Nanobody designs against a helix-turn-helix transcriptional regulator from Bacteroidota

Target sequence: MQQENSEELSEREREVLQKIALGKTNKEVANELFISTHTVISHRKNITRKLGIKTVSGLTVYAILNQIISMEDIS

Starting nanobody, numbered sequentially along the chain: QVQLVESGGGLVQAGDSLRLSCAASGRFSDNGIIAWFRQAPGKEREFVAAILWSDGVTYYADSVRGRFTISKDNAKNTVNLRMNSLKSEDTAIYYCAALQPPGDDDDDGGKRKLYWGQGTQVTVSS

This is the structural model for those sequences.
């Protein structure tokens, strides 16, 4: 894992973050994005590393603060 | 499930302080998020501050950073918002919200649930 670039989330990583912030399980994320649950877990690890946020709860607040999700989308 | 009741709102003058409390009944997830939102007249509900229940990490909207402090009291099962240096722009209905996250293990399931209190009015006059 090299740090030569900005630690911005990739397009796929933002999609994964959005869905976990909305409360989707790994299986639901995998189904919706047409990837394996293993791949979802790998994206979650990369998101955690890039943002420096270790918990699902912290990622959820990050997503709210950065308008990756809206309160209307939470069900 | 969780029921939330806010208290502490009122009419104050600019520069004053207020403390809001959010009392929770029922079970909080250790991974839960308790947050304050507010809605000013004619505007959408906006995020104010949040605290992570397990480790106490806090987050603030830029408009309130340095003036508002969120804290929790595990023994009383409450979350408080201390609001200092209030401005007329802070006038709003303040809502406590609880977001219970899903389980963090793959495939176990867990559904995020969002619970809202009824709100408490804060009015700041100049």
């Amino acid at each position: 894992m090299q740090q030569e670039n900005s630690e911005e989330l990739s397009e796929r990583e933002r999609e994964v973050l959005q869905k976990i912030a909305l409360g989707k399980t790994n299986k639901e994320v995998a189904n919706e994005l047409f990837i394996s649950t293993h791949t979802v877990i790998s994206h979650r690890k990369n998101i955690t590393r890039k943002l420096g946020i270790k918990t699902v709860s912290g990622l959820t607040v990050y997503a709210i603060l950065n308008q990756i999700i809206s309160m209307e989308d939470i069900s | 499930q969780v029921q939330l009741v806010e208290s502490g709102g009122g009419l104050v003058q600019a520069g004053d302080s207020l403390r809001l409390s959010c009392a929770a009944s029922g079970r909080f997830s250790d991974n839960g998020i308790i947050a304050w939102f507010r809605q000013a007249p004619g505007k959408e509900r906006e995020f104010v501050a949040a605290i992570l229940w397990s480790d106490g990490v806090t987050y603030y909207a830029d408009s309130v950073r340095g003036r508002f402090t969120i804290s929790k009291d595990n023994a009383k099962n409450t979350v408080n918002l201390r609001m200092n240096s209030l401005k007329s722009e802070d006038t709003a209905i303040y809502y406590c919200a609880a977001l219970q996250p899903p389980g963090d293990d793959d495939d176990d399931g867990g559904k995020r649930k969002l619970y809202w209190g009824q709100g408490t009015q804060v009015t700041v006059s100049s």

All structures and binding outcomes here are computed predictions, not experimental measurements.

1. Q: The binder's Arg112, in CDR3, hydrogen bonds to the target's Thr60 and Ala21 backbone. What does Arg112Tyr do? A: In silico it is level with the starting design, which stays in place. Tyrosine keeps the Thr60 bond, loses the Ala21 bond and rests against the target's Leu22, Thr60 and Ile74. The added packing may offset the lost polar contact.

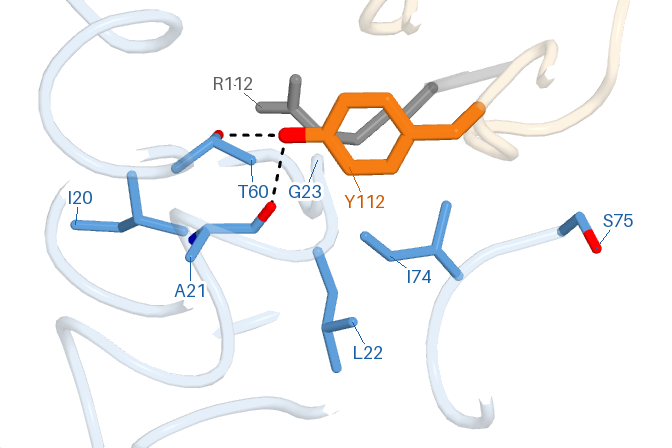
Arg112Tyr near target Ala21, Leu22, Thr60 and Ile74, with the old side chain gray, the new one orange and target residues blue. In every panel, a dashed line is a polar contact in that particular model; some don't hold up in repeat predictions, and the text doesn't count them.

2. Q: Leu114 in CDR3 lies against the target's Met71 and Ile74. How does Leu114Ala fare? A: It outperforms the start in silico and becomes the best design so far. Alanine only grazes those residues, so added contact here is not the explanation. A smaller side chain may let its neighbors settle closer to the target.

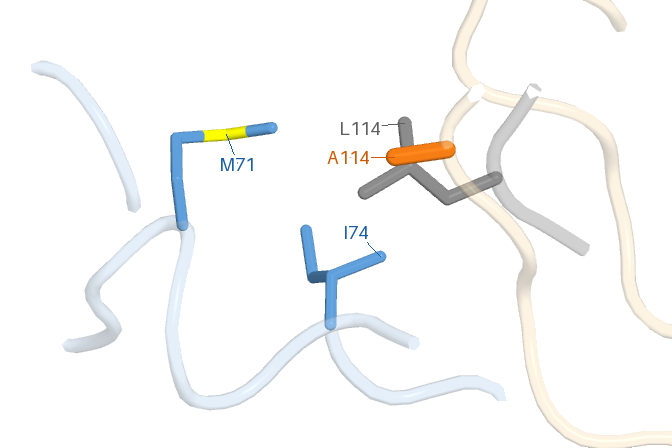
Leu114Ala beside target Met71 and Ile74.

3. Q: Ile33 in CDR1 contacts Ser57, Thr60 and Val61 on a target helix. What follows from Ile33Leu? A: The design underperforms in silico and is set aside. Leucine keeps Ser57 and Val61 but misses Thr60, and the binder's Ala50 loses Val61. The two side chains are equally large, so isoleucine's branch near the backbone probably fits better.

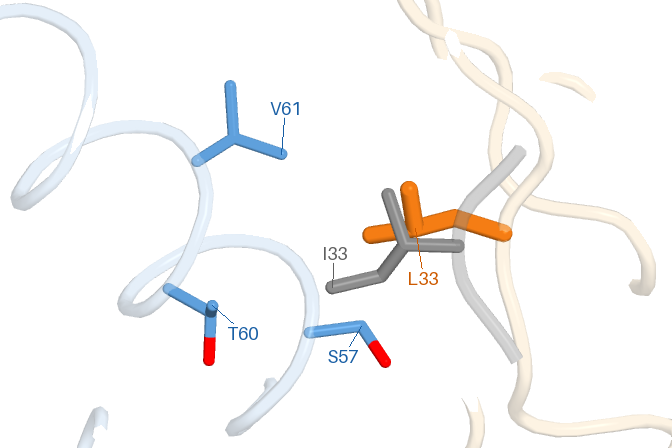
Ile33Leu with target Ser57, Thr60 and Val61.

4. Q: In CDR2, Leu52 touches the target's Ser57, and Tyr59 covers its Gly58, Val61 and Leu65; Leu99 in CDR3 meets its Met71. What about Leu52Ile/Tyr59Pro/Leu99Phe? A: This combination underperforms the best design so far by a wide margin in silico. No reliable binding arrangement emerges. Proline removes an aromatic ring and constrains the backbone, making it a plausible cause, but the three effects cannot be separated.

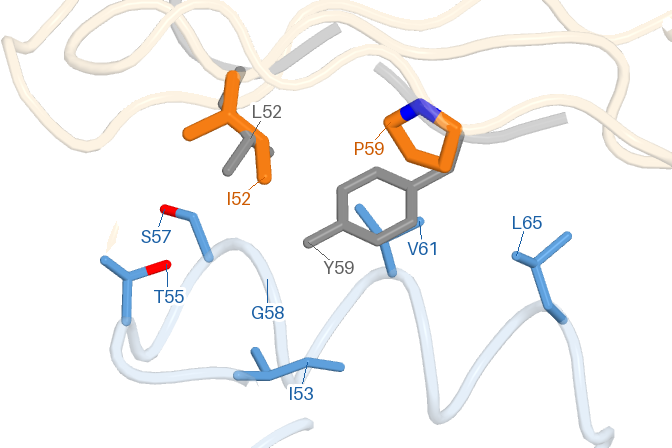
Tyr59Pro and Leu52Ile near target Ser57, Gly58, Val61 and Leu65.

5. Q: Ala50 in CDR2 touches the target's Val61. In CDR3, Arg112 bonds to target Ala21 and Thr60 and leans on Ile74, which the binder's Lys113 grazes. How does Ala50Trp/Arg112Ile/Lys113Val compare? A: It heavily underperforms in silico, and its placement on the target is uncertain. Tryptophan may crowd the space that alanine fills, and isoleucine cannot make arginine's side-chain hydrogen bonds, though neither effect is isolated.

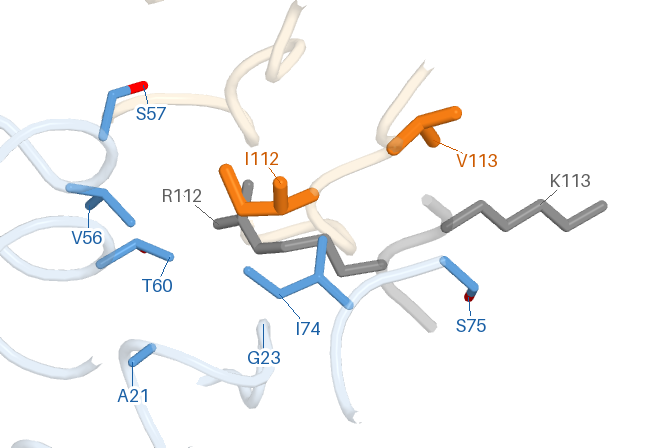
Arg112Ile and Lys113Val near target Ala21, Thr60 and Ile74.

6. Q: The binder's Tyr59 spans the target's Gly58, Val61 and Leu65. What happens with Tyr59Ile? A: In silico the design underperforms badly, with no dependable model of the complex. Hydrophobic character alone seems insufficient. A flat ring can lie over the surface that a helical glycine leaves open, which a short, branched side chain may fail to cover.

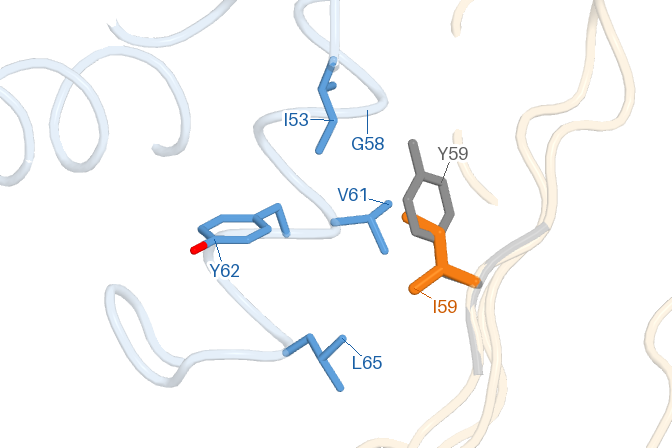
Tyr59Ile near target Gly58, Val61 and Leu65.

7. Q: With the same tyrosine over target Gly58, Val61 and Leu65, what does Tyr59Trp give? A: It underperforms in silico, though less than isoleucine did, and tyrosine stays. Tryptophan touches the same target residues, so the contacts do not explain the decline. Its larger ring system may fit them less comfortably.

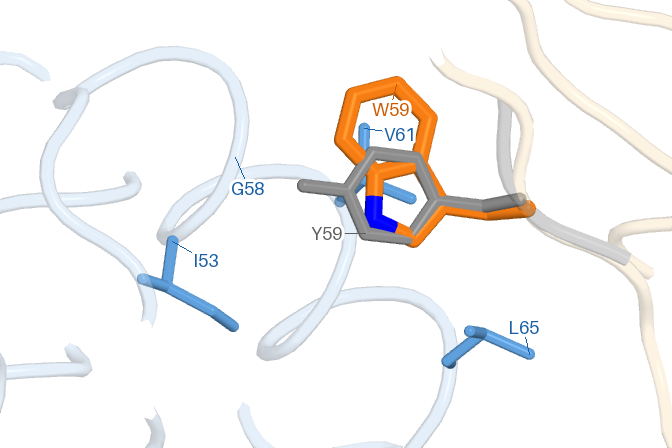
Tyr59Trp with target Gly58, Val61 and Leu65.

8. Q: The binder's Ile33 and Ala50 share the target's Val61, with Ile33 also on Ser57 and Thr60, while Pro102 in CDR3 touches target Gly23. What comes of Ile33Leu/Ala50Tyr/Pro102Phe? A: It underperforms severely in silico, and no trustworthy complex is predicted. Ile33Leu alone cost less, so the aromatic additions probably add to the damage. Crowding at position 50 would fit design 5 too, but remains unproven.

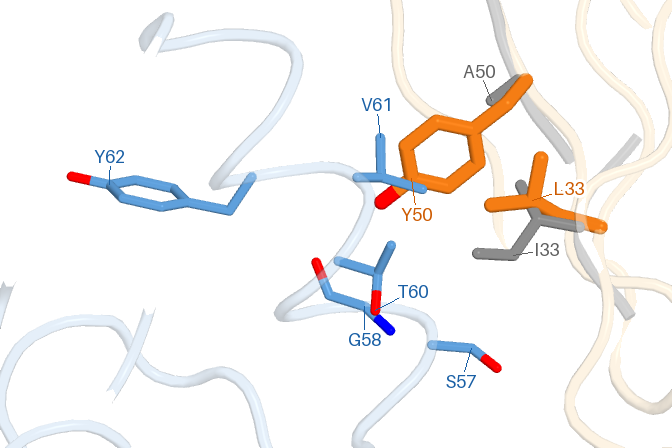
Ile33Leu and Ala50Tyr overlaid on the earlier design's pose, near target Ser57, Thr60 and Val61.

9. Q: What is the effect of Tyr59Glu, which replaces the binder's ring over target Gly58, Val61 and Leu65 with an acid? A: The result underperforms by a long way in silico, without a convincing docked structure. Glutamate probably gives up the ring's coverage while placing a charge against a nonpolar patch that cannot compensate for lost water.

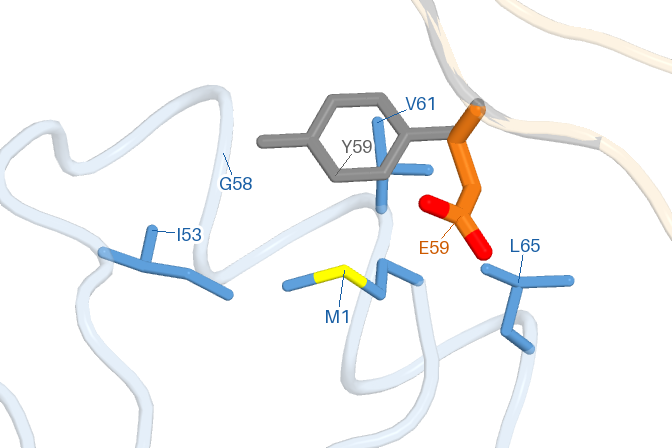
Tyr59Glu overlaid on the earlier design's pose, near target Gly58, Val61 and Leu65.

10. Q: The binder's Arg112 bonds to the target's Ala21 backbone and Thr60, and lies along Thr60 and Ile74. How does Arg112Ser do? A: It underperforms in silico, so arginine is retained. Serine keeps the Ala21 bond but loses Thr60 and Ile74. Since tyrosine held level in design 1, reach seems to matter more here than positive charge.

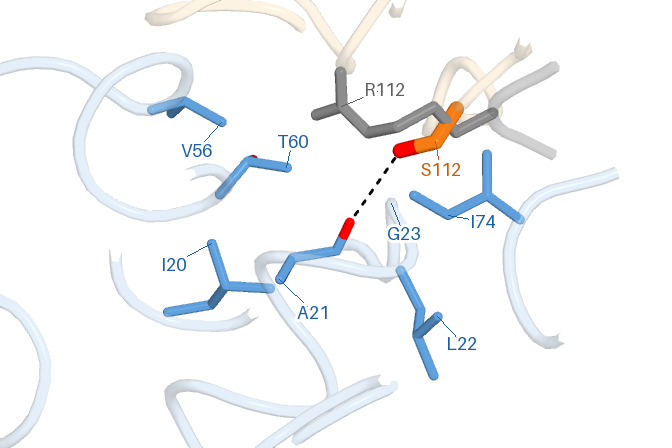
Arg112Ser near target Ala21, Thr60 and Ile74.

11. Q: The binder's Ile33 meets target Ser57, Thr60 and Val61, its Leu52 meets Ser57, and its Arg112 meets Ala21, Thr60 and Ile74. What does Ile33Phe/Leu52Phe/Arg112Lys yield? A: In silico it greatly underperforms the best design so far, and its binding position is unresolved. Two phenyl rings may overfill the space around Ser57, and lysine offers fewer hydrogen bond donors than arginine. No single mutation can be blamed.

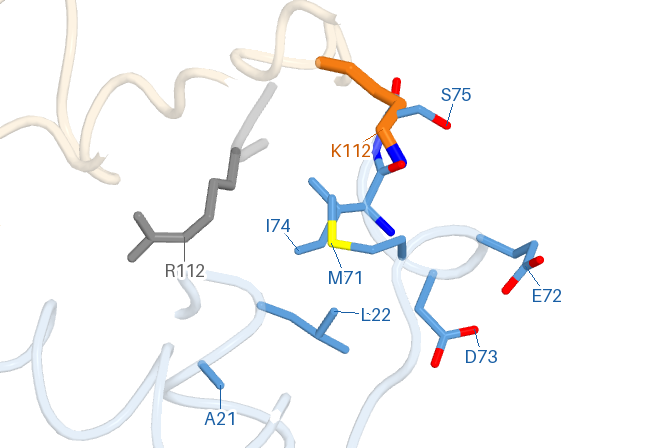
Arg112Lys overlaid on the earlier design's pose, near target Ala21, Leu22 and Ile74.

12. Q: Gly110 in CDR3 has no consistent contact with the target. What does Gly110Ile change? A: It outperforms by a large margin in silico and joins Leu114Ala in the best design so far. Isoleucine rests on the target's Val56. The binder's Lys111 now lies against target Gly23, bonds to its backbone and forms a salt bridge with Glu28. Some contacts go: binder Phe47 leaves Ile64, Tyr59 leaves Leu65 and Pro102 leaves Gly23. A hydrophobic anchor in place of flexible glycine probably holds the loop where its lysine can engage.

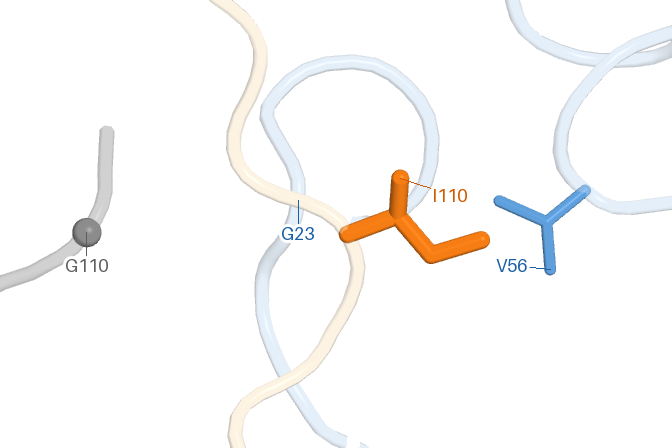
Gly110Ile near target Gly23 and Val56, with the old binder overlaid on the new pose.

13. Q: The binder's neighboring Gly109 brushes the target's Gly23 and Thr25. How does Gly109Ala fare? A: It underperforms sharply in silico and is not kept. Alanine finds no lasting contact, binder Ile110 leaves Val56, and Lys111 loses its bond to Gly23, although Phe47 regains Ile64. In this sequence context, the added methyl group appears to shift the loop off its anchor.

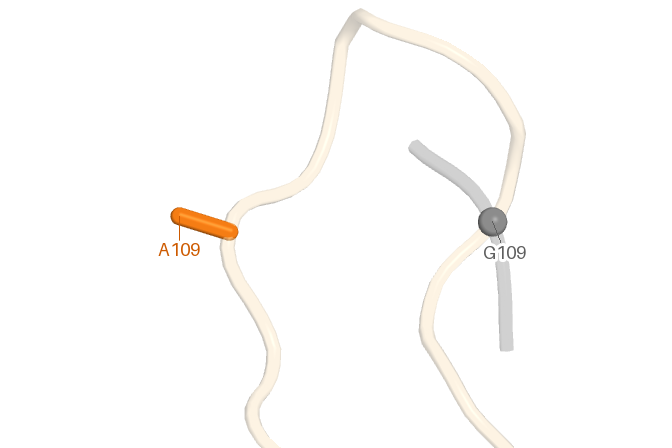
Gly109Ala, with the old binder overlaid on the new pose and no target residue near enough to draw.

14. Q: Asn31 in CDR1 now only skims the target's Ser57. What results from Asn31Asp? A: This design also underperforms substantially in silico and is dropped. Asp31 makes a backbone hydrogen bond to Ser57 and binder Phe47 regains Ile64, but Tyr59 loses target Gly58, Leu99 loses Met71 and Ile110 loses Val56. Such scattered losses suggest that the whole binder shifts in this context, outweighing the local bond.

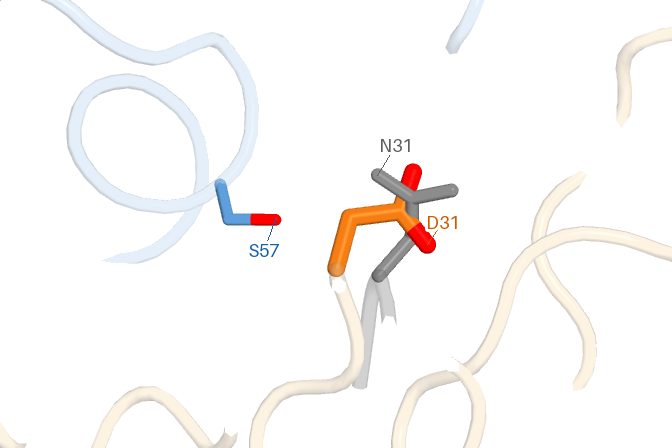
Asn31Asp beside target Ser57.

15. Q: The binder's Asn31 skims target Ser57, Pro102 has no regular partner, and Gly109 brushes Gly23 and Thr25. What about Asn31Asp/Pro102Val/Gly109Ala? A: Together they outperform the best design so far in silico, and all three are carried forward. Ala109 settles on the target's Thr25, binder Asp108 makes a backbone hydrogen bond to Arg44, and Leu99 reaches Ile74, while Arg112 loses its Thr60 bond. Asp31 still only skims Ser57, and Val102 stays off the target. Two of these mutations hurt separately, so their effects depend on context. Replacing proline may let CDR3 accommodate Ala109, but Pro102Val is never tested alone.

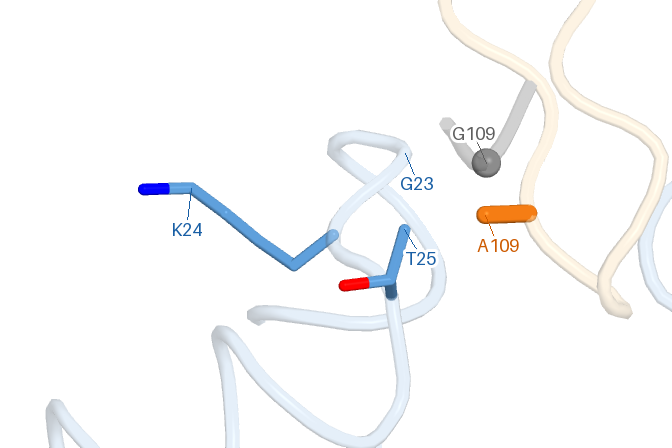
Gly109Ala near target Gly23, Lys24 and Thr25.

16. Q: The binder's Ile33 still sits against target Ser57, Thr60 and Val61. What does Ile33Asp do? A: It underperforms dramatically in silico, and isoleucine remains. Aspartate hydrogen bonds to Ser57, which binder Arg112 now also leans on, but the packing with Thr60 and Val61 disappears. A polar bond probably cannot repay lost hydrophobic contact and a partly buried charge.

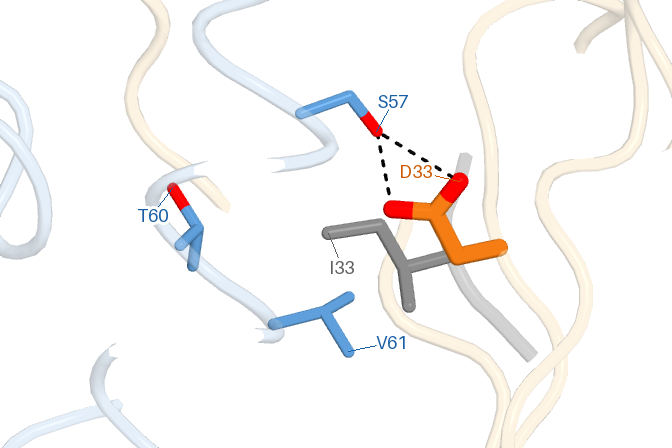
Ile33Asp with target Ser57, Thr60 and Val61.

17. Q: Lys113 in CDR3 lightly touches the target's Ile74. How does Lys113Arg compare? A: It matches the best design so far in silico and is not adopted. Arginine only grazes target Ile74 and Ser75. Keeping the same charge at the edge of the interface probably changes little.

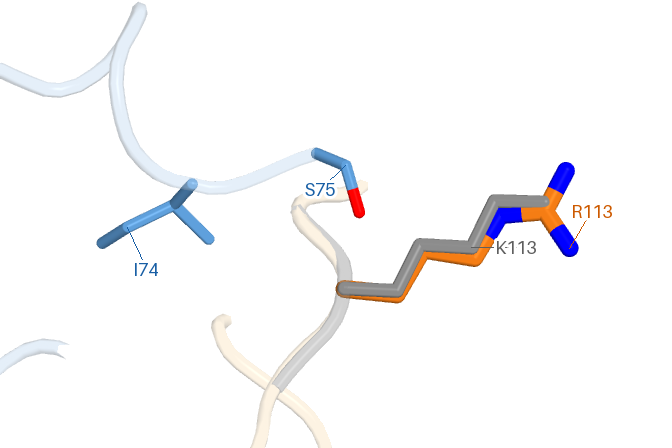
Lys113Arg beside target Ile74 and Ser75.

18. Q: The binder's Tyr59 now covers target Gly58 and Val61. What happens with Tyr59Arg? A: The design underperforms in silico, leaving tyrosine in place. Arginine keeps Val61 but loses Gly58. Its long side chain may supply some of the packing without matching a ring's coverage.

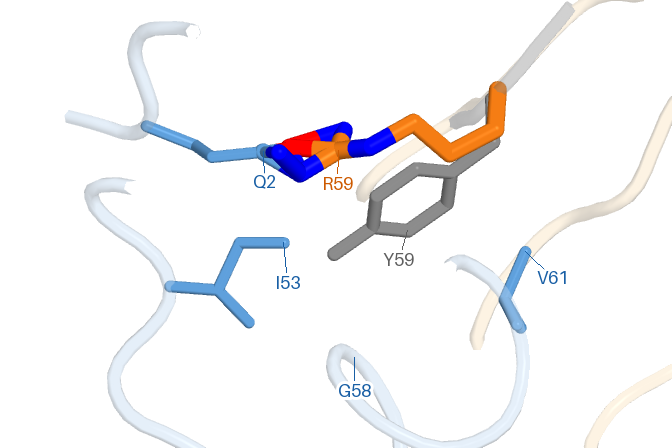
Tyr59Arg near target Gly58 and Val61.

The overall best is design 15, Asn31Asp/Pro102Val/Gly109Ala/Gly110Ile/Leu114Ala. It far outperforms the start in silico, and its interface is predicted with confidence.

Final sequence: QVQLVESGGGLVQAGDSLRLSCAASGRFSDDGIIAWFRQAPGKEREFVAAILWSDGVTYYADSVRGRFTISKDNAKNTVNLRMNSLKSEDTAIYYCAALQPVGDDDDDAIKRKAYWGQGTQVTVSS

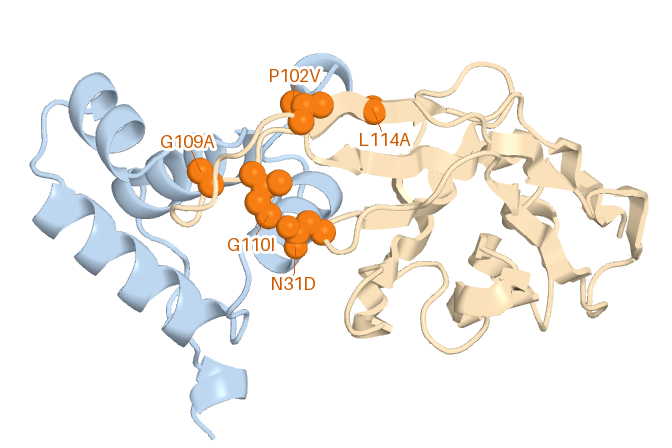
The final complex, with the target pale blue, the binder pale orange and side chains that differ from the start as orange spheres.

The predictions favor close, largely hydrophobic coverage of the target helix running from Val56 to Leu65. On the binder, that means isoleucine at 33, tyrosine at 59 over Gly58 and Val61, and probably a small Ala50 and an aliphatic Leu52. Framework Phe47 covers target Val61 and Leu65, Phe37 meets Ile64 and Met71, and Trp116 joins CDR3's Leu99 on Met71. Nearby, position 114 does better with alanine than leucine.

In CDR3, the models favor a hydrophobic Ile110 on target Val56, with positively charged Lys111 reaching Gly23 and Glu28. Position 112 seems to suit a long side chain that can hydrogen bond; its arginine ends up bonded to target Ser57. Ala109 against target Thr25 is favored only as part of the set with Asp31 and Val102.

The predictions argue against acids at binder positions 33 and 59, any tested replacement for Tyr59, serine at 112, and Asn31Asp or Gly109Ala alone. Large aromatics at 33, 50 or 52 also look risky, although they appear only in combined mutations.